# Minibinder mutations against a Ktedonobacter aminopeptidase

Target, an aminopeptidase from Ktedonobacter sp. (possibly a single domain of it): MQDIRIERWARTLVHYSLYIKAGDTVAIHATPLAAPLVEAVYRELLSVGAHPLPFIELESLEEILLREGNEQQLTKKSFVLAAAVEQCDARLFIASRSNTKALSSIKPERVSTRRKAFRDIYQISQKREQAGKFRWSSTLYPTTAYAQDAEMSLHNFEEFVFSVGR

Starting design, a 78-residue minibinder: MFFFSEDELEYFLQSGKRQLKKIEDDAKELAKEKGDKKSYKIIKELMKEFYEAVDKDKEKAMELFMLIRTAFELWPAN

A model of the two together, with the target as the first chain:
């Protein structure tokens, strides 16, 4: 669905938040739940001559890995993500989860092991940001899960997000 | 894995606390310029929830940070 508010949102993220210019490579991290915003951001990036790199993932895949993976699989890092972190000019995180409690039944040690395995990737991002070669922004796409966390209906949560500034 | 490693989440929350102080100052000035104290109050209420969560539930704190940033970034466009 084309929503003019989503199109304005994408322009704000690309120009105000990330200061994207022609030639910039921009990684987009999201789930399919944020597809309308991902598409709007993608179009805006193309219109300014930037190069979008989408990382659109199913939430269930991480849950499956954490539940069923062996130690080597838990600590295996994506060389594709590593290359993106090392080379992208910007990363946009569009928080878009269907269940904010999906990992609550998984042993905390397994979650921690997986997250610690990405430490060197995080360090690359930090160094590049400090050197002025990388910027990032995050935003939250309104989903039922986030509306539940805010104790609102999804309709009311969407209106809340879009109502700031009128 | 999902969008943030544990170290990445900690890194973003540290950066987020600094950004929120700057956002609060900018939101106060924007509220004066637009005559819009209602939107400033909304952002301040979300910040209160962030600070209540930040030491108890880092993932919820990150969600709140992202929501505050989203609301503030949309404000100038509206």

The site centers on target strands carrying H29, F93 and W136 to L140. Around them lie a helical stretch from R115 to E129, another from W9 to S17, and a hydrophobic patch from F157 to V164. The binder meets these surfaces mainly with its first and third helices and its terminal loops.

All structures and outcomes here are computed, and none has been confirmed by experiment. Each candidate is built on, and compared with, the working design, which is the highest-ranked sequence up to that point.

## 1. Positions 1, 3, 7 and 65

The candidate changes M to Q at position 1, F to N at 3, D to E at 7 and F to Y at 65. It is predicted to stabilize the complex.

In the N-terminal loop, binder M1 rests against target E62, whereas Q1 lies along target T31, A95 and R97 and hydrogen-bonds to S96 and the backbone of I94 and S96. Its amide offers a donor and an acceptor that methionine lacks. Binder N3 trades target H29 and A30 for F118, while binder F2 picks up target H29, F93 and I94. Binder E7 keeps the salt bridge to target R119, and Y65 only grazes target W136 and S138.

The rearranged loop is a plausible source of the gain, though no single mutation can be credited. All four enter the working design.

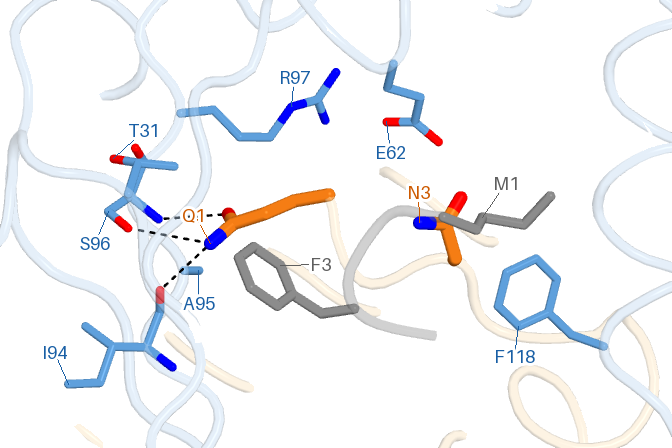
M to Q at 1 and F to N at 3 near target T31, E62, I94 to R97 and F118, with the old binder laid onto the new pose, old side chains gray, new ones orange and target residues blue. In every panel, a dashed line is a polar contact in that particular model; the text follows the consensus of the predictions, so the two can differ.

## 2. Positions 4 and 11

Changing F to L at position 4 and Y to N at 11 puts the candidate far behind in the prediction.

In the working design, loop residue F4 sits against target F93, and Y11 in helix 1 hydrogen-bonds to target E129. Both replacements remove a ring and shorten the side chain. The candidate cannot be placed on the target reliably, so its contacts are unknown and the cause is uncertain. Neither mutation is kept.

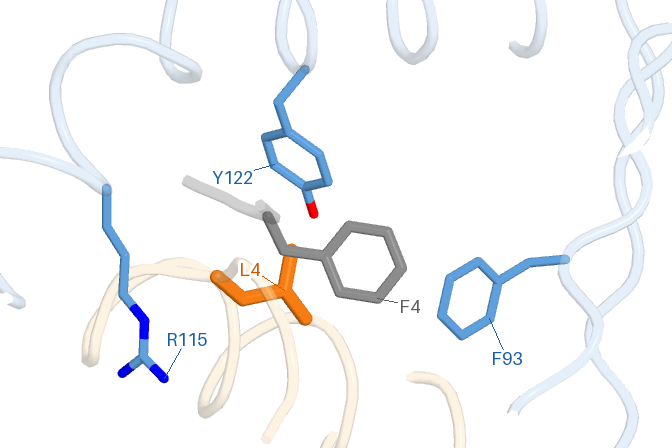
F to L at 4, with target F93, R115 and Y122.

## 3. Positions 2, 4, 8 and 63

This candidate combines F to Y at position 2, F to L at 4, E to D at 8 and E to I at 63. Binding is predicted to weaken.

Binder F2 lies against target H29, F93, I94 and A95, but Y2 retains only F93, perhaps because its hydroxyl fits poorly there. Binder L4 shifts from target F93 to Y122, which position 8 touches both before and after. In helix 3, I63 gives up the salt bridge to target R97 and the contact with Y146. Any of these losses could contribute, and the working design is unchanged.

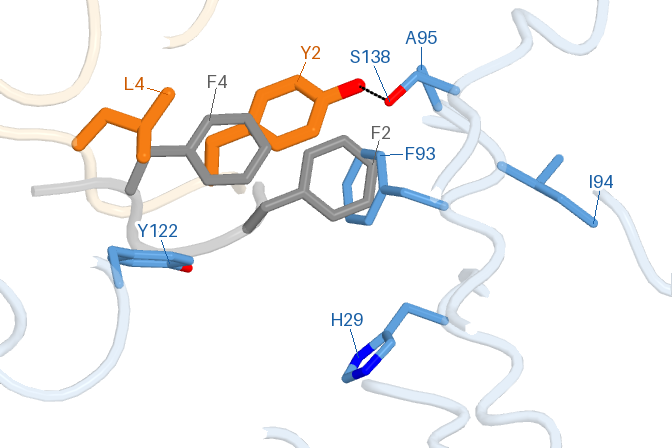
F to Y at 2 and F to L at 4, with target H29, F93, I94, A95, Y122 and S138.

## 4. Position 15

A single mutation, S to F at position 15, is predicted to destabilize the complex severely.

Binder S15, in helix 1, has no consistent target partner at this stage. The new ring reaches target W136, but binder F2 loses target H29 and I94, and binder N3 loses target F118. A bulky residue here may shift the binder enough to unseat its N-terminal loop. Serine stays.

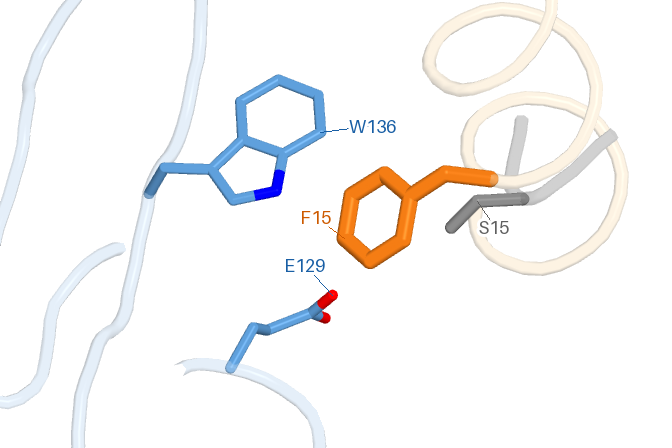
S to F at 15, with target E129 and W136.

## 5. Positions 63 and 78

With E to R at position 63 and N to Q at 78, the candidate comes out behind in the prediction.

Binder E63 pairs with target R97 but also sits near the like-charged D149. Arginine forms a salt bridge with D149, at the cost of R97 and Y146. At the C-terminus, binder N78 hydrogen-bonds to the backbone of target F162 and V164, while the longer Q78 merely touches G165. Relieving the repulsion apparently does not offset these losses, and both mutations are dropped.

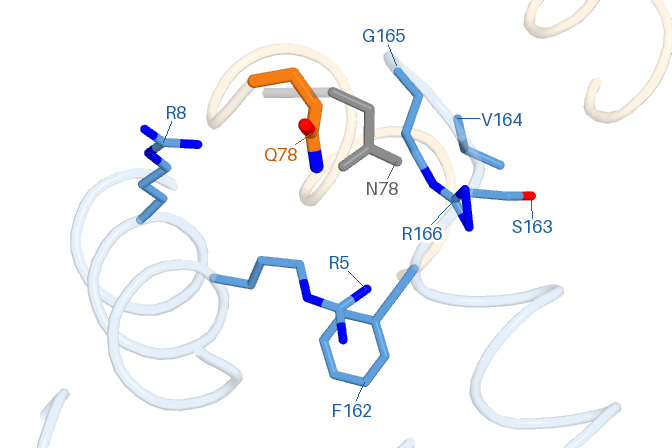
N to Q at 78, with target R5, R8 and F162 to R166.

## 6. Position 67

The mutation L to N at position 67 is predicted to weaken binding.

From helix 3, binder L67 contacts target L140 and F157. The smaller, polar N67 finds no lasting partner, and binder N3, S5 and E7 also lose contacts. An amide is probably a poor match for this nonpolar surface, so leucine is retained.

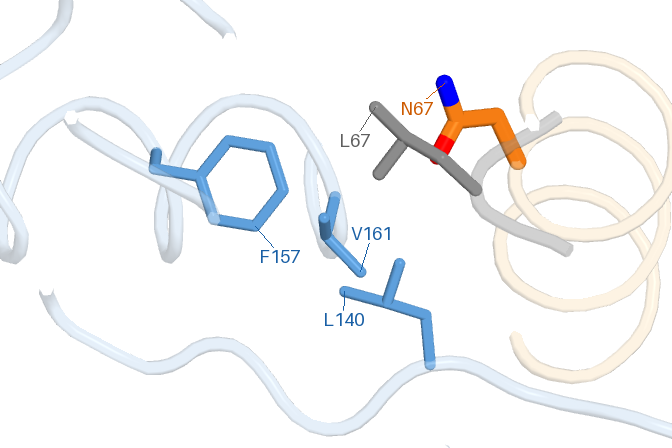
L to N at 67, with target L140, F157 and V161.

## 7. Positions 7 and 69

Here E to Y at position 7 accompanies R to Y at 69. The pair is predicted to destabilize the complex.

Binder Y7 leans on target R115 and Y122 but cannot reproduce the salt bridge to R119. In helix 3, Y69 touches target S138 in place of the hydrogen bond from R69 to target S137. Binder F2 also leaves target H29, F93 and I94. The new rings seem not to repay the lost polar interactions, and neither is adopted.

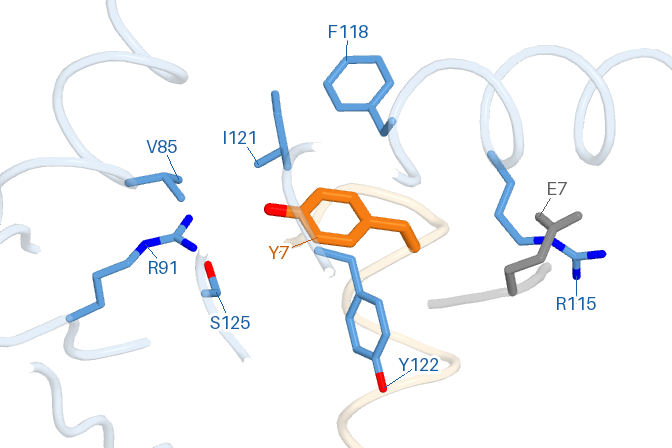
E to Y at 7, with the old binder laid onto the new pose, near target V85, R91, R115, F118, I121, Y122 and S125.

## 8. Positions 71 and 74

Changing A to L at position 71 and L to N at 74 is predicted to strengthen binding substantially.

Both sit late in helix 3. Binder A71 reaches only target V164, whereas L71 spans F160, V161 and V164. Binder N74 preserves the contacts that leucine makes with target W9 and F162. Fuller coverage of the hydrophobic patch is a likely explanation, although the two mutations are not tested separately. Both join the working design.

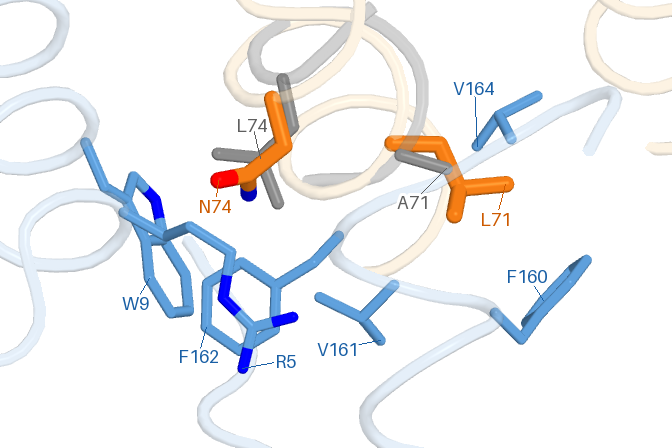
A to L at 71 and L to N at 74, with target R5, W9, F160, V161, F162 and V164.

## 9. Position 3

The candidate carrying N to Y at position 3 falls behind in the prediction.

Binder N3 contacts target F118, while Y3 only brushes target E62, R97 and R115. Nearby, binder Q1 loses target T31, A95 and its hydrogen bond to the I94 backbone. The starting design also has a ring at position 3, and together the results suggest that a smaller residue lets this loop settle better. Asparagine remains.

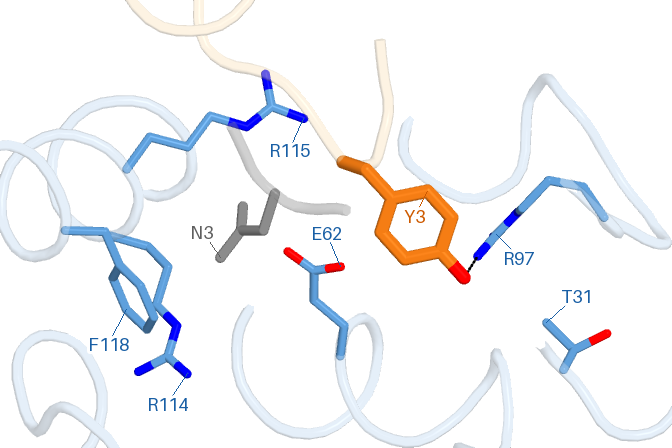
N to Y at 3, with target T31, E62, R97, R114, R115 and F118.

## 10. Positions 8, 63, 73 and 77

The mutations are E to D at position 8, E to K at 63, E to L at 73 and A to L at 77. Together they are predicted to weaken binding.

Binder E73, in helix 3, hydrogen-bonds to target W9, S17 and T139. Leucine can make none of these bonds and keeps only a contact with target T12. Binder K63 gains a salt bridge to target D149, binder D8 exchanges target I121 for a hydrogen bond to Q126, and position 77 touches target R8 either way. The lost network at 73 is the most evident cost, and the set is discarded.

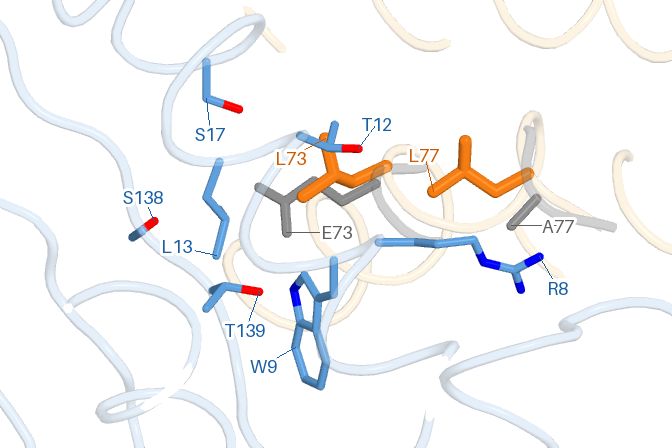
E to L at 73 and A to L at 77, with target R8, W9, T12, L13, S17, S138 and T139.

## 11. Positions 1, 15, 71 and 73

This candidate changes Q to Y at position 1, S to K at 15, L to V at 71 and E to K at 73. A large destabilization of the complex is predicted.

Binder Y1 touches target A30 and T31 but lacks glutamine's hydrogen bonds to the target backbone. Binder S15 by now hydrogen-bonds to target E129 and W136, and K15 replaces those bonds with a salt bridge to E129. The shorter V71 reaches only target V164, and K73 loses the bonds to target W9, S17 and T139. With several anchors disturbed at once, the loss cannot be apportioned. None of the mutations is kept.

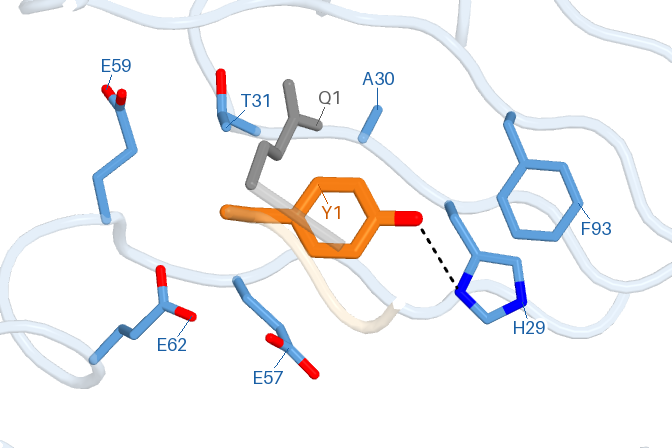
Q to Y at 1, with target H29, A30, T31, E57, E59, E62 and F93.

## 12. Position 75

The mutation W to F at position 75 leaves the candidate far behind in the prediction.

Binder W75, in the C-terminal loop, has no persistent target contact in the working design, while F75 touches target V164. Distant contacts loosen, including binder S5 with target R119 and binder Q19 with target W136. The local contacts do not explain so large an effect. Tryptophan is retained.

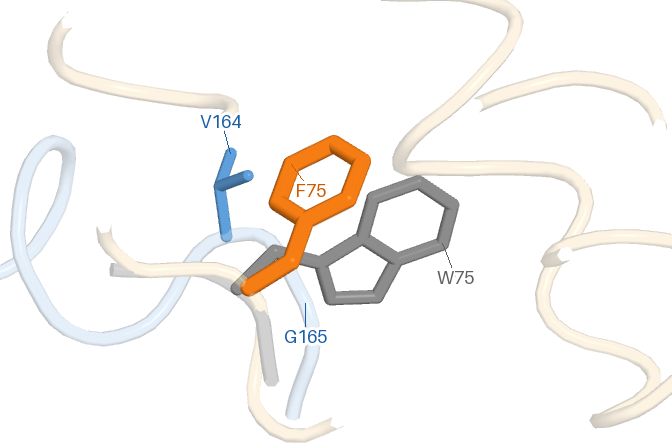
W to F at 75, with target V164 and G165.

## 13. Positions 4 and 8

Pairing F to M at position 4 with E to D at 8 leaves predicted binding essentially unchanged.

Binder M4 moves from target F93 to Y122, and its backbone hydrogen-bonds to target R115. Binder D8 loses target I121 but gains a salt bridge to R119 and a hydrogen bond to Q126. Meanwhile, binder Q1 loses its bonds to the backbone of target I94 and S96. Gains and losses appear to cancel, so a ring at 4 is not indispensable. The working design stays as it is.

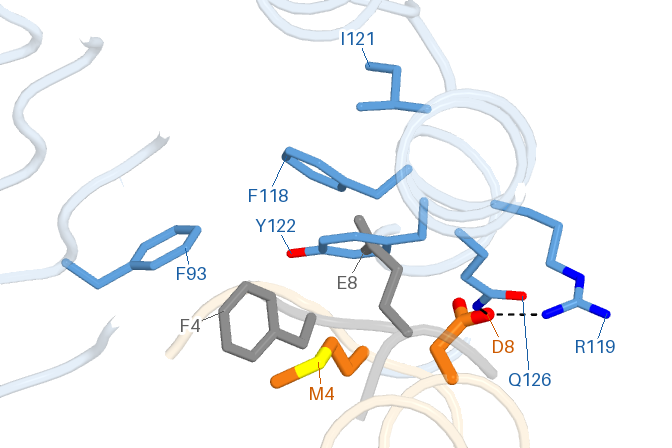
F to M at 4 and E to D at 8, with target F93, F118, R119, I121, Y122 and Q126.

## 14. Position 67

Changing L to F at position 67 is predicted to destabilize the complex.

Binder L67 now makes only light contact with target L140, F157 and F160. Phenylalanine engages F157 and F160 more firmly, yet binder Q1 loses target T31 and I94, and binder F4 loses target F93. The ring may push the binder out of register. Since asparagine also falls behind, this position seems to suit a medium-sized nonpolar residue, and leucine stays.

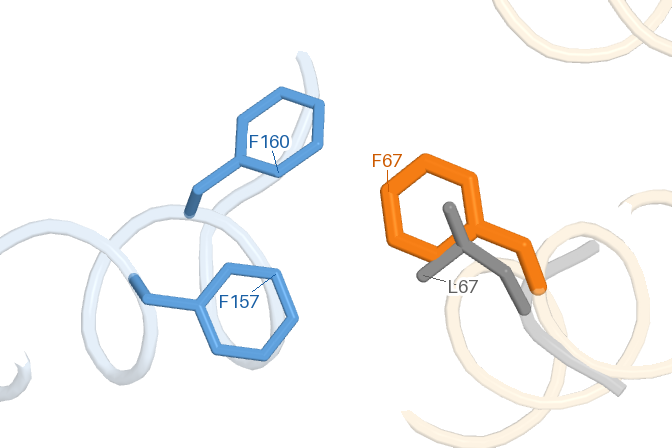
L to F at 67, with target F157 and F160.

## 15. Position 66

The mutation M to Q at position 66 is predicted to strengthen binding greatly.

From helix 3, binder M66 rests against target S138. Glutamine, of similar length, keeps that contact and adds a hydrogen bond to S138, while binder Y65 also comes to rest on this serine. Binder S39 and N78 lose contacts with target G165 and R166, respectively. The single mutation accounts for the gain, probably by giving the serine a polar partner, and it is carried forward.

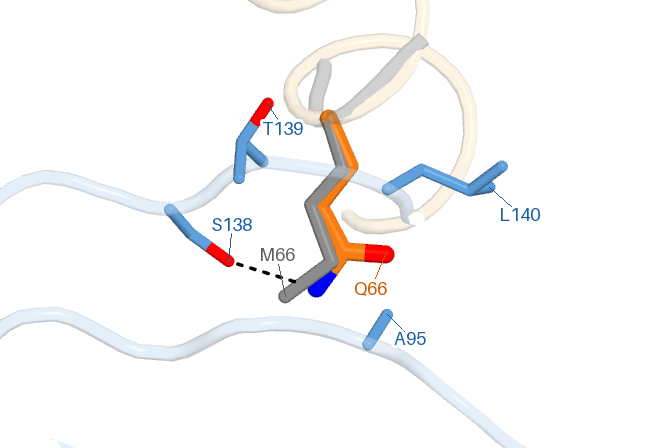
M to Q at 66, with target A95, S138, T139 and L140.

## The final design

Candidate 15 is the best overall, coming out far ahead of the start with a confidently predicted interface. It carries Q1, N3, E7, Y65, Q66, L71 and N74.

Final sequence: QFNFSEEELEYFLQSGKRQLKKIEDDAKELAKEKGDKKSYKIIKELMKEFYEAVDKDKEKAMELYQLIRTLFENWPAN

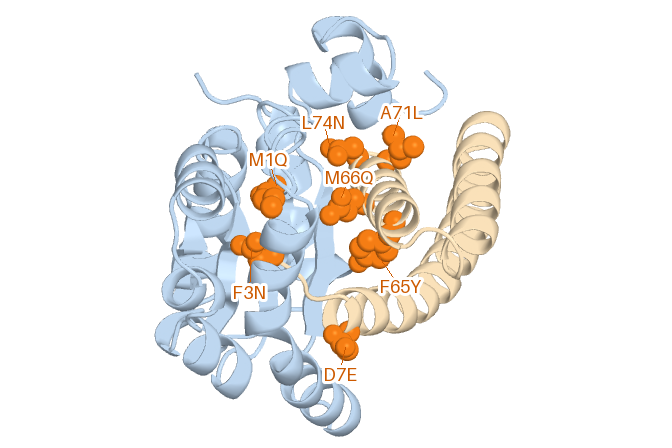
The whole final complex, with the target pale blue, the binder pale orange and side chains that differ from the start as orange spheres.

## What the predictions favor

Helix 3 carries much of the modelled interface. The predictions favor glutamine at binder position 66 to bond with target S138, and leucines at 67 and 71 against the patch around target F160. They also favor keeping hydrogen-bonding side chains at R69, T70 and E73, facing target W9, S17, S137 and T139.

At the binder's N-terminus, the preferred arrangement has Q1 bonding to the target backbone, F2 against target F93 and a small polar residue at 3. In helix 1, it has an acid at 7 for target R119, Y11 for target E129 and a small residue at 15 beside target W136. Apart from positions 3, 15, 66 and 67, these preferences rest on grouped mutations or modelled contacts alone.

The predictions disfavor added aromatic bulk at 3, 15 or 67, asparagine at 67, and phenylalanine in place of W75. Candidates that remove the acid at 63 or 73 also fall behind, always alongside other mutations. A new local contact is worth little in these models when it loosens the binder elsewhere.